Substitutions in an antibody Fv modeled against a DUF433 domain-containing protein

Target, a DUF433 domain-containing protein from the Patescibacteria group: MTPKLKKLIKVDPKVRFGRPVIAGTRIPVELIVGKIAGGMEIEAVRGEYDLTREQVLAALQYAAAIVSPNQLRIRSAKH

Starting Fv, with heavy (HC) and light (LC) chains each numbered sequentially: VH: QVQLVQSGAEVKKPGASVKVSCKAFGYNFLYYKIHWVRQAPGQGLEWVGWIFPYSGRTNYAQKFQGRVTMTRDTSISTAYMELSRLRSDDTAVYYCARQDSQLKAFDIWGQGTMVTVSS VL: DIQMTQSPSSVSASVGDRVTIACRASESIGNSLNWYQQRPGKAPQLLIYAASSLHSGVPSRFSGSGSGTDFTLTINSLQPEDFATYYCQQDYDGRYTFGGGTKLEIK

All structures, and all judgments of whether binding rose, fell or held, were computed rather than measured.

1. If Y to N at HC position 54 were tested, it would be expected to come out far behind the baseline, here the starting Fv. In CDR-H2, Y54 had rested against target M40 and A44, nonpolar side chains that a small, polar amide would probably cover poorly. The mutant could not be placed reliably on the target, and Y54 was kept.

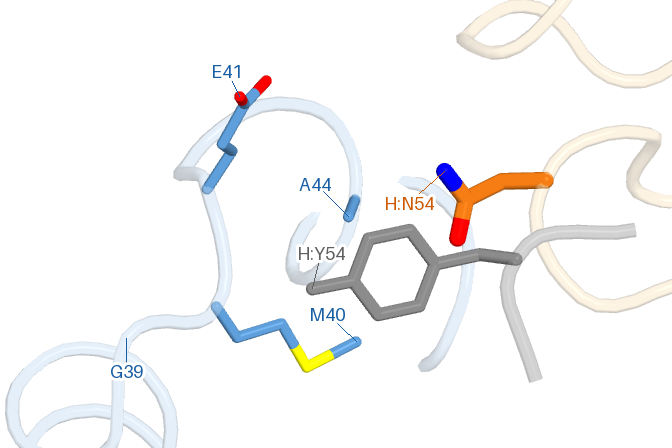
Y to N at HC position 54 is shown near target G39, M40, E41 and A44, with the old side chain gray, the new one orange and the target blue. These views use one predicted model apiece and draw its polar contacts as dashes; the description keeps to bonds found in a majority of the models.

2. When Y to I at LC position 96 was modeled, the complex was destabilized. Y96, in CDR-L3, had only grazed target D50, and I96 made no lasting contact. However, HC Q99 and K104 lost their contacts with D50, and HC S101 its hydrogen bond to target R46, which bonded to HC Q102 instead. The branched, nonpolar side chain may have disturbed the neighboring CDR-H3, and it was not adopted.

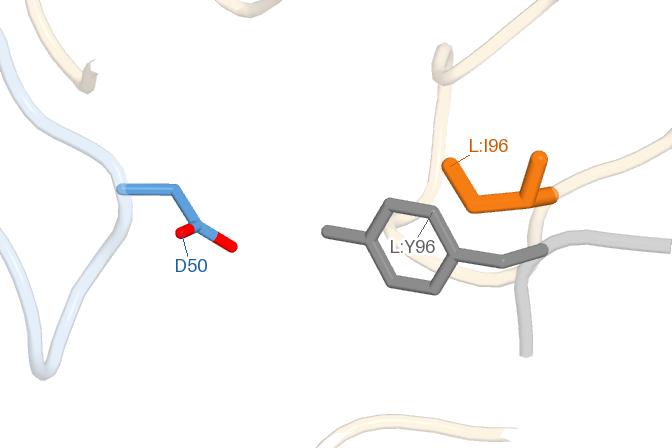
Y to I at LC position 96 is shown with target D50.

3. Benchmarked against the baseline, the mutant combining Q to F at HC position 99, G to D at LC position 30 and R to T at LC position 95 ranked far higher for predicted binding. In CDR-H3, a hydrogen bond from Q99 to target D50 gave way to packing by the F99 ring. HC S101 came to lie against D50 as HC K104 ceased to, and HC K33 gained a hydrogen bond to the backbone of target E48. Neither LC position, in CDR-L1 and CDR-L3 respectively, engaged the target before or after. The contacts pointed toward F99, but this mutant alone could not apportion the gain. All three substitutions entered the baseline.

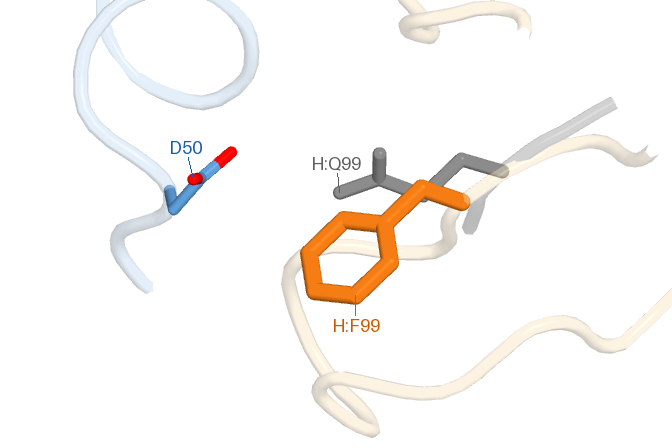
Q to F at HC position 99 is shown with target D50.

4. If the reversion of D to G at LC position 30 were tested, it would be predicted to finish about level with the baseline. Neither residue held a contact with the target, so this position had probably contributed little to the preceding gain. D30 remained.

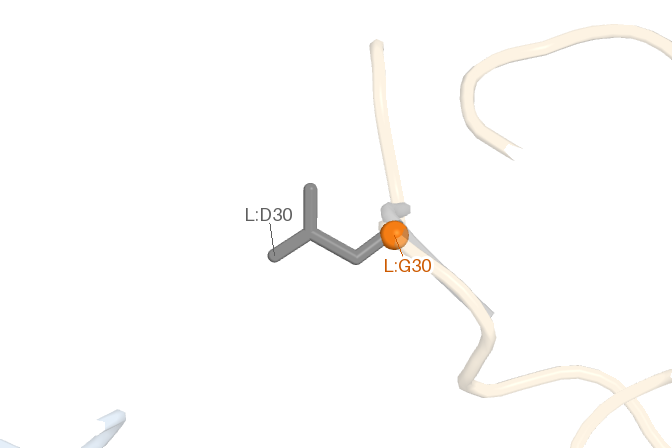
D to G at LC position 30 is shown, with no target residue near enough to draw.

5. Modeling F to R at HC position 99 gave a less stable complex. R99 formed a salt bridge with target D50, but HC K33 lost its own bridge to that residue, and its backbone partner shifted from target E48 to G47. The new charge thus appeared to displace an existing ion pair while sacrificing the ring's packing. F99 was retained.

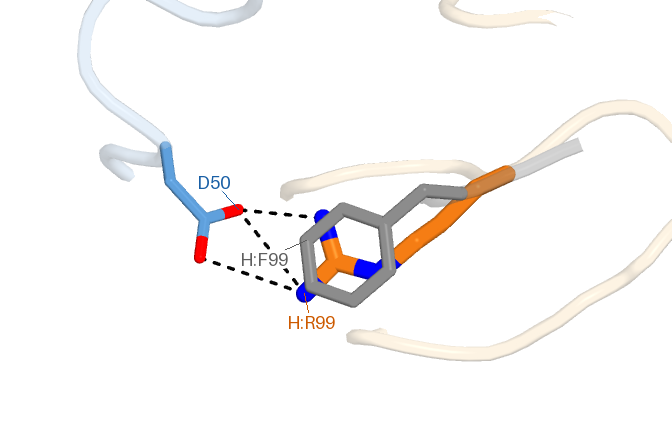
F to R at HC position 99 is shown beside target D50.

6. Against the baseline, the mutant with F to G at HC position 99 ranked far lower for predicted binding and was discarded. With no side chain, G99 left target D50 untouched, and HC K33 again switched its hydrogen bond from the backbone of target E48 to that of G47. Lost packing, perhaps together with a more flexible loop, was the likely cause.

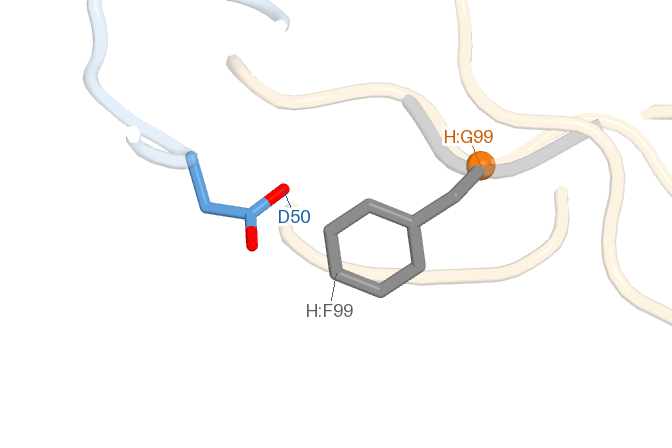
F to G at HC position 99 is shown with target D50.

7. If F to E at HC position 99 were tested, it would be expected to fall far behind the baseline. E99 made no stable contact, plausibly because target D50 repelled its carboxylate. HC S101 lost its packing against D50 and traded its hydrogen bond to target R46 for simple contact, while HC K33 released the backbone of target E48. A new hydrogen bond from HC S55 to E48 and a salt bridge from HC R57 to D50 evidently did not compensate, and F99 stayed.

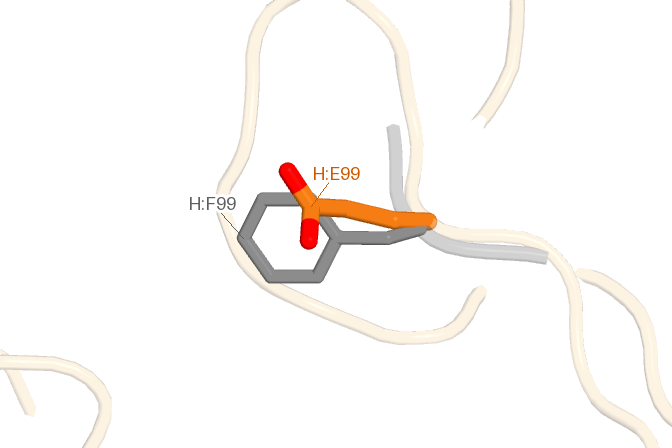
F to E at HC position 99 is shown with the old binder laid onto the new pose and no target residue close enough to draw.

8. When Y to W at HC position 54 was modeled, the stability of the complex was essentially unaffected. W54 preserved the packing against target M40 and A44 and added a hydrogen bond to target E41, without evident benefit. Together with mutant 1, this suggested that a broad aromatic surface mattered more here than hydrogen bonding. The baseline kept Y54.

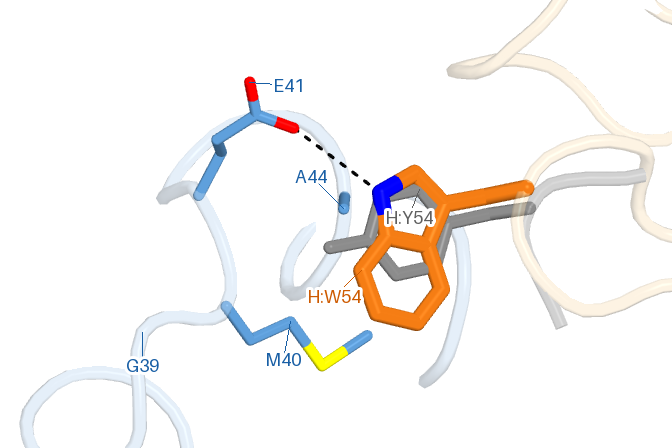
Y to W at HC position 54 is shown near target G39, M40, E41 and A44.

9. Compared with the baseline, the mutant with Y to L at HC position 31 ranked lower for computed binding and was not kept. Y31, in CDR-H1, had lain across target E41, E43 and A44 and hydrogen-bonded to E41. L31 still touched the helical residues E43 and A44 but no longer reached E41, and HC S101 lost its bond to target R46. The reach and hydroxyl group of tyrosine therefore seemed useful.

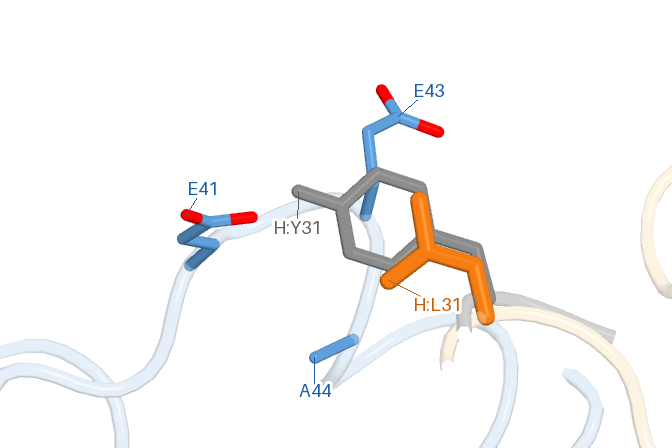
Y to L at HC position 31 is shown with target E41, E43 and A44.

10. If F to N at HC position 52, R to K at HC position 57 and S to Y at HC position 101 were tested together, the mutant would be predicted to trail the baseline by a wide margin. In CDR-H2, F52 had covered target A44, G47 and E48, and R57 had paired with E48. In CDR-H3, S101 had touched target D50 and hydrogen-bonded to R46 and the L51 backbone. No dependable pose emerged, so ring loss, a shorter cation and crowding at position 101 all remained possible causes. None of the substitutions was kept.

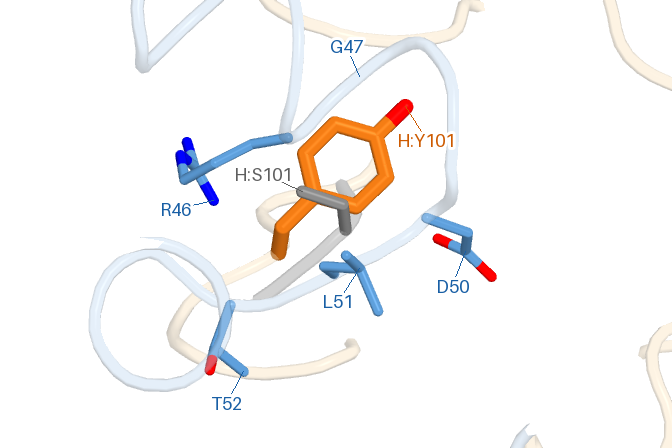
S to Y at HC position 101 is shown among target R46, G47, D50, L51 and T52.

11. When Y to Q at HC position 31, R to K at HC position 57 and K to Y at HC position 104 were modeled together, the complex was greatly destabilized. Y31 had engaged target E41, E43 and A44, R57 had bridged to target E48, and K104 in CDR-H3 had hydrogen-bonded to the backbone of target D50. The mutant's placement was too uncertain to show which loss mattered, and the baseline stood.

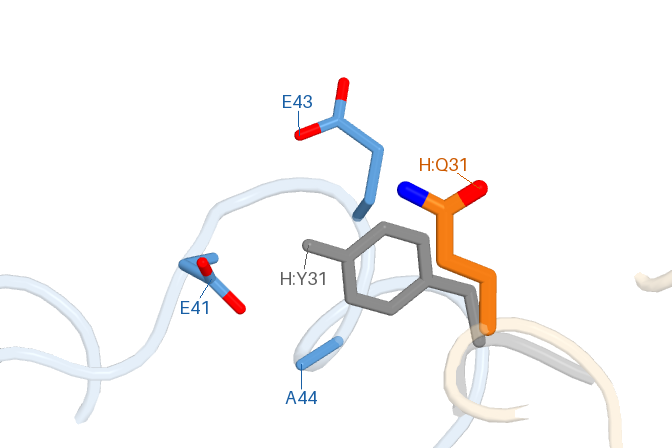
Y to Q at HC position 31 is shown near target E41, E43 and A44, with the mutant laid onto the earlier design's pose.

12. Benchmarked against the baseline, the mutant with F to L at HC position 52, F to G at HC position 99 and Y to I at LC position 96 ranked far lower for predicted binding and was dropped. L52 touched target E48 but no longer A44 or G47. G99 lost the packing against target D50, I96 lost the hydrogen bond that Y96 by now made to it, and HC K33 released the E48 backbone. HC S55 and D100 gained polar contacts with target E48 and R46, respectively. Since G99 alone had produced a large predicted loss, the cost of L52 could not be established.

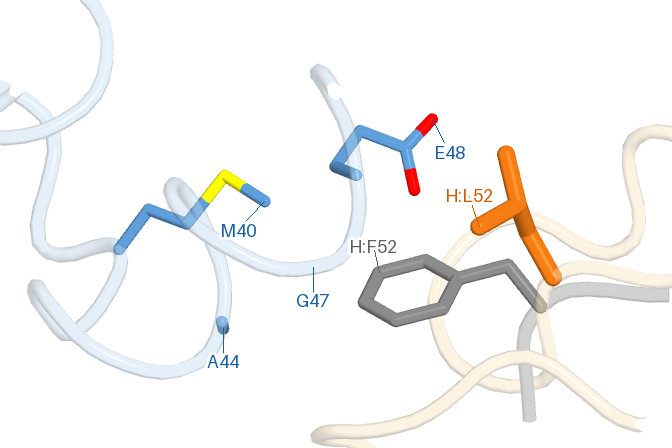
F to L at HC position 52 is shown with target M40, A44, G47 and E48.

13. If Q to I at HC position 102 were tested, it would be expected to come out behind the baseline. Both side chains, in CDR-H3, lay against target T52, but only Q102 hydrogen-bonded to target E54. As no other contact changed, loss of the polar amide was the simplest explanation. Q102 was retained.

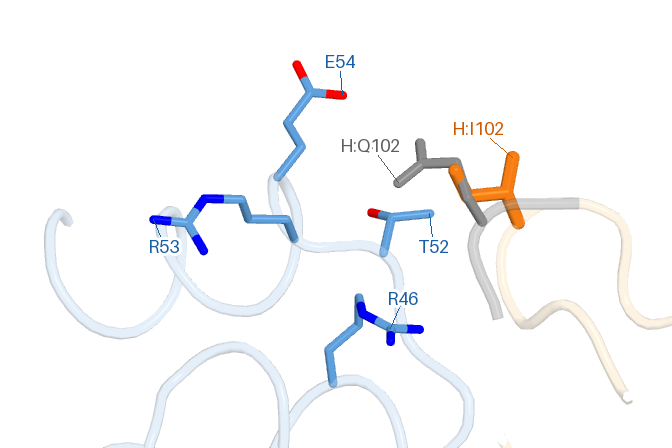
Q to I at HC position 102 is shown with target R46, T52, R53 and E54.

14. Modeling F to A at HC position 99, L to I at HC position 103 and D to R at LC position 91 together destabilized the complex. A99 did not reach target D50, and HC S101 lost its hydrogen bond to target R46. The other positions, in CDR-H3 and CDR-L3, had no persistent target contact before or after. Removal of the ring was a plausible cause given mutants 5 to 7, although it was not isolated here. The baseline was unchanged.

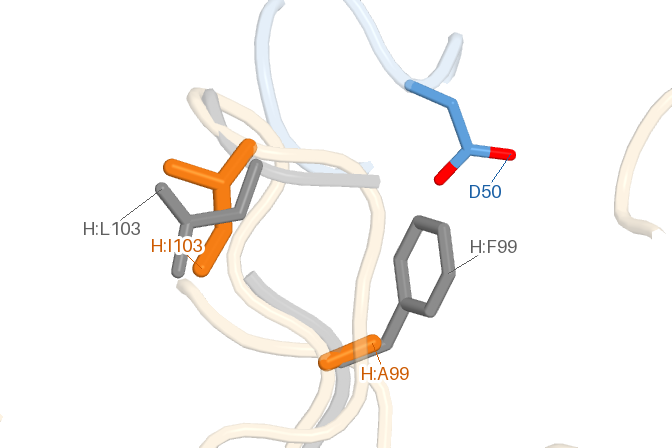
F to A at HC position 99 and L to I at HC position 103 are shown with target D50.

15. Relative to the baseline, the mutant with Y to H at HC position 31, K to N at HC position 33 and Y to M at HC position 54 ranked far lower for computed binding and was set aside. K33, in CDR-H1, had contacted target E48 and formed a salt bridge with target D50, which neutral asparagine could not reproduce. The tyrosines had between them covered target M40, E41, E43 and A44. No reliable binding mode was obtained, and the effects of charge and packing could not be separated.

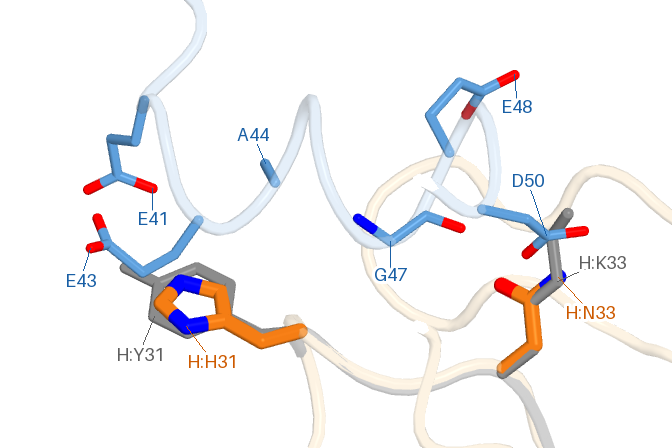
Y to H at HC position 31 and K to N at HC position 33 are shown near target E41, E43, A44, G47, E48 and D50, with the mutant laid onto the earlier design's pose.

16. If Y to Q at LC position 96 were tested, it would be predicted to come out roughly even with the baseline. The hydrogen bond from Y96 to target D50 disappeared without replacement and so seemed dispensable. Polar glutamine may have suited this site better than the isoleucine of mutant 2, although the baselines differed. Y96 remained.

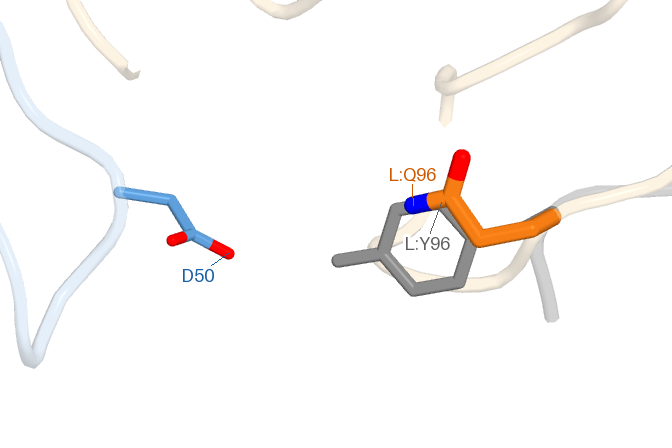
Y to Q at LC position 96 is shown with target D50.

17. When L to K at HC position 30 was modeled, the complex was stabilized. L30, in CDR-H1, had made no sustained contact, whereas K30 formed a salt bridge with E41 in a target loop. Unlike HC R99 in mutant 5, it added an ion pair without displacing another, which probably accounted for the gain. K30 entered the baseline.

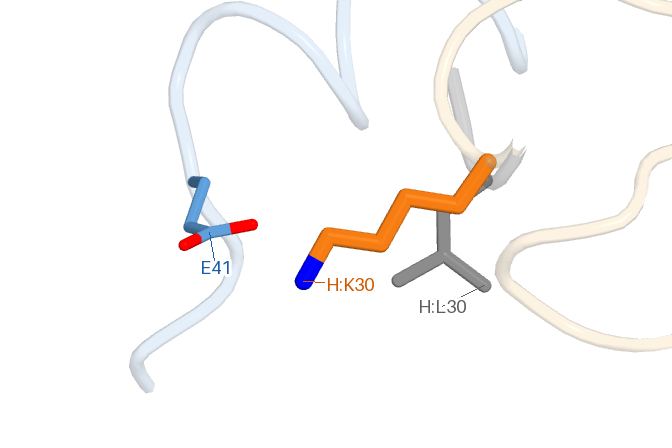
L to K at HC position 30 is shown with target E41.

18. Set against the baseline, the mutant with Y to L at HC position 32 ranked lower for predicted binding and was not adopted. Y32 had only brushed target R46, and L32 held no contact. Nevertheless, HC K30 lost its bridge to target E41, the HC Y31 backbone its bond to R46, and HC S101 its bond to the target L51 backbone. New hydrogen bonds from HC K33, Q102 and K104 to target G47, R46 and Q55, respectively, apparently fell short of compensating. The ring may have braced CDR-H1 and so positioned its neighbors.

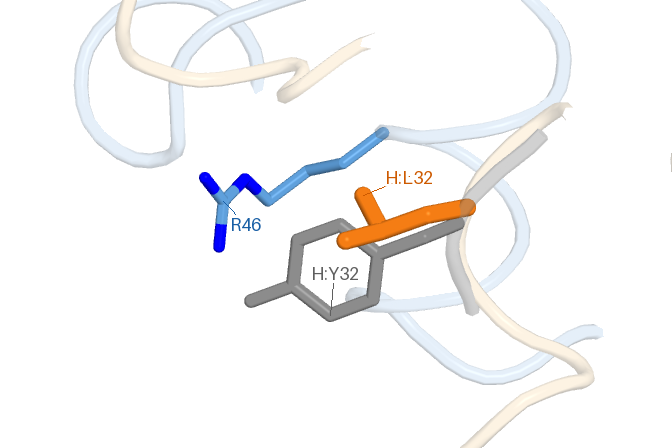
Y to L at HC position 32 is shown with target R46.

The best design carried L to K at HC position 30, Q to F at HC position 99, G to D at LC position 30 and R to T at LC position 95. It ranked far above the starting Fv for predicted binding, and its interface was modeled with moderate confidence.

Final Fv: VH: QVQLVQSGAEVKKPGASVKVSCKAFGYNFKYYKIHWVRQAPGQGLEWVGWIFPYSGRTNYAQKFQGRVTMTRDTSISTAYMELSRLRSDDTAVYYCARFDSQLKAFDIWGQGTMVTVSS VL: DIQMTQSPSSVSASVGDRVTIACRASESIDNSLNWYQQRPGKAPQLLIYAASSLHSGVPSRFSGSGSGTDFTLTINSLQPEDFATYYCQQDYDGTYTFGGGTKLEIK

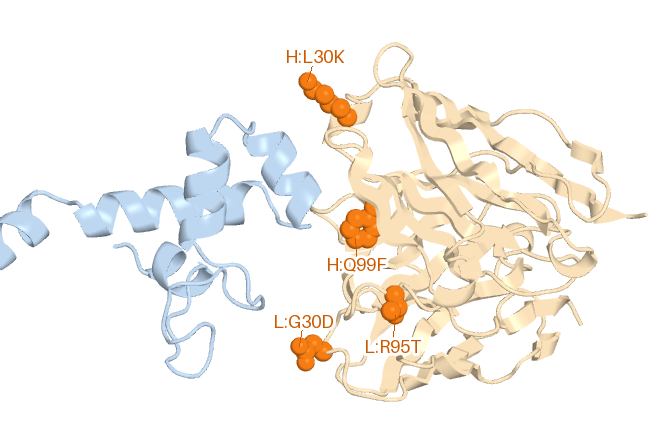
The whole final complex is shown with the target pale blue, the binder pale orange and the side chains that differ from the start as orange spheres.

Overall, the predictions favored an HC-dominated interface that met the acidic target surface from M40 to R53 with rings and well-placed positive charges. They preferred F at HC position 99 against target D50, Y at HC position 31 across target E41, E43 and A44, and Y or W at HC position 54 over target M40 and A44. They also favored K at HC position 30 to pair with target E41, polar Q at HC position 102 beside target T52, and Y at HC position 32 as a probable support. HC K33 and R57 supplied salt bridges, HC F52 covered the target helix, and HC S101 and K104 supplied hydrogen bonds, but these were changed only in combination, so the case for keeping each was weaker. The predictions argued against shrinking the contacting rings, placing either charge at HC position 99, or introducing I at LC position 96. Added positive charge was favored where it left existing contacts intact.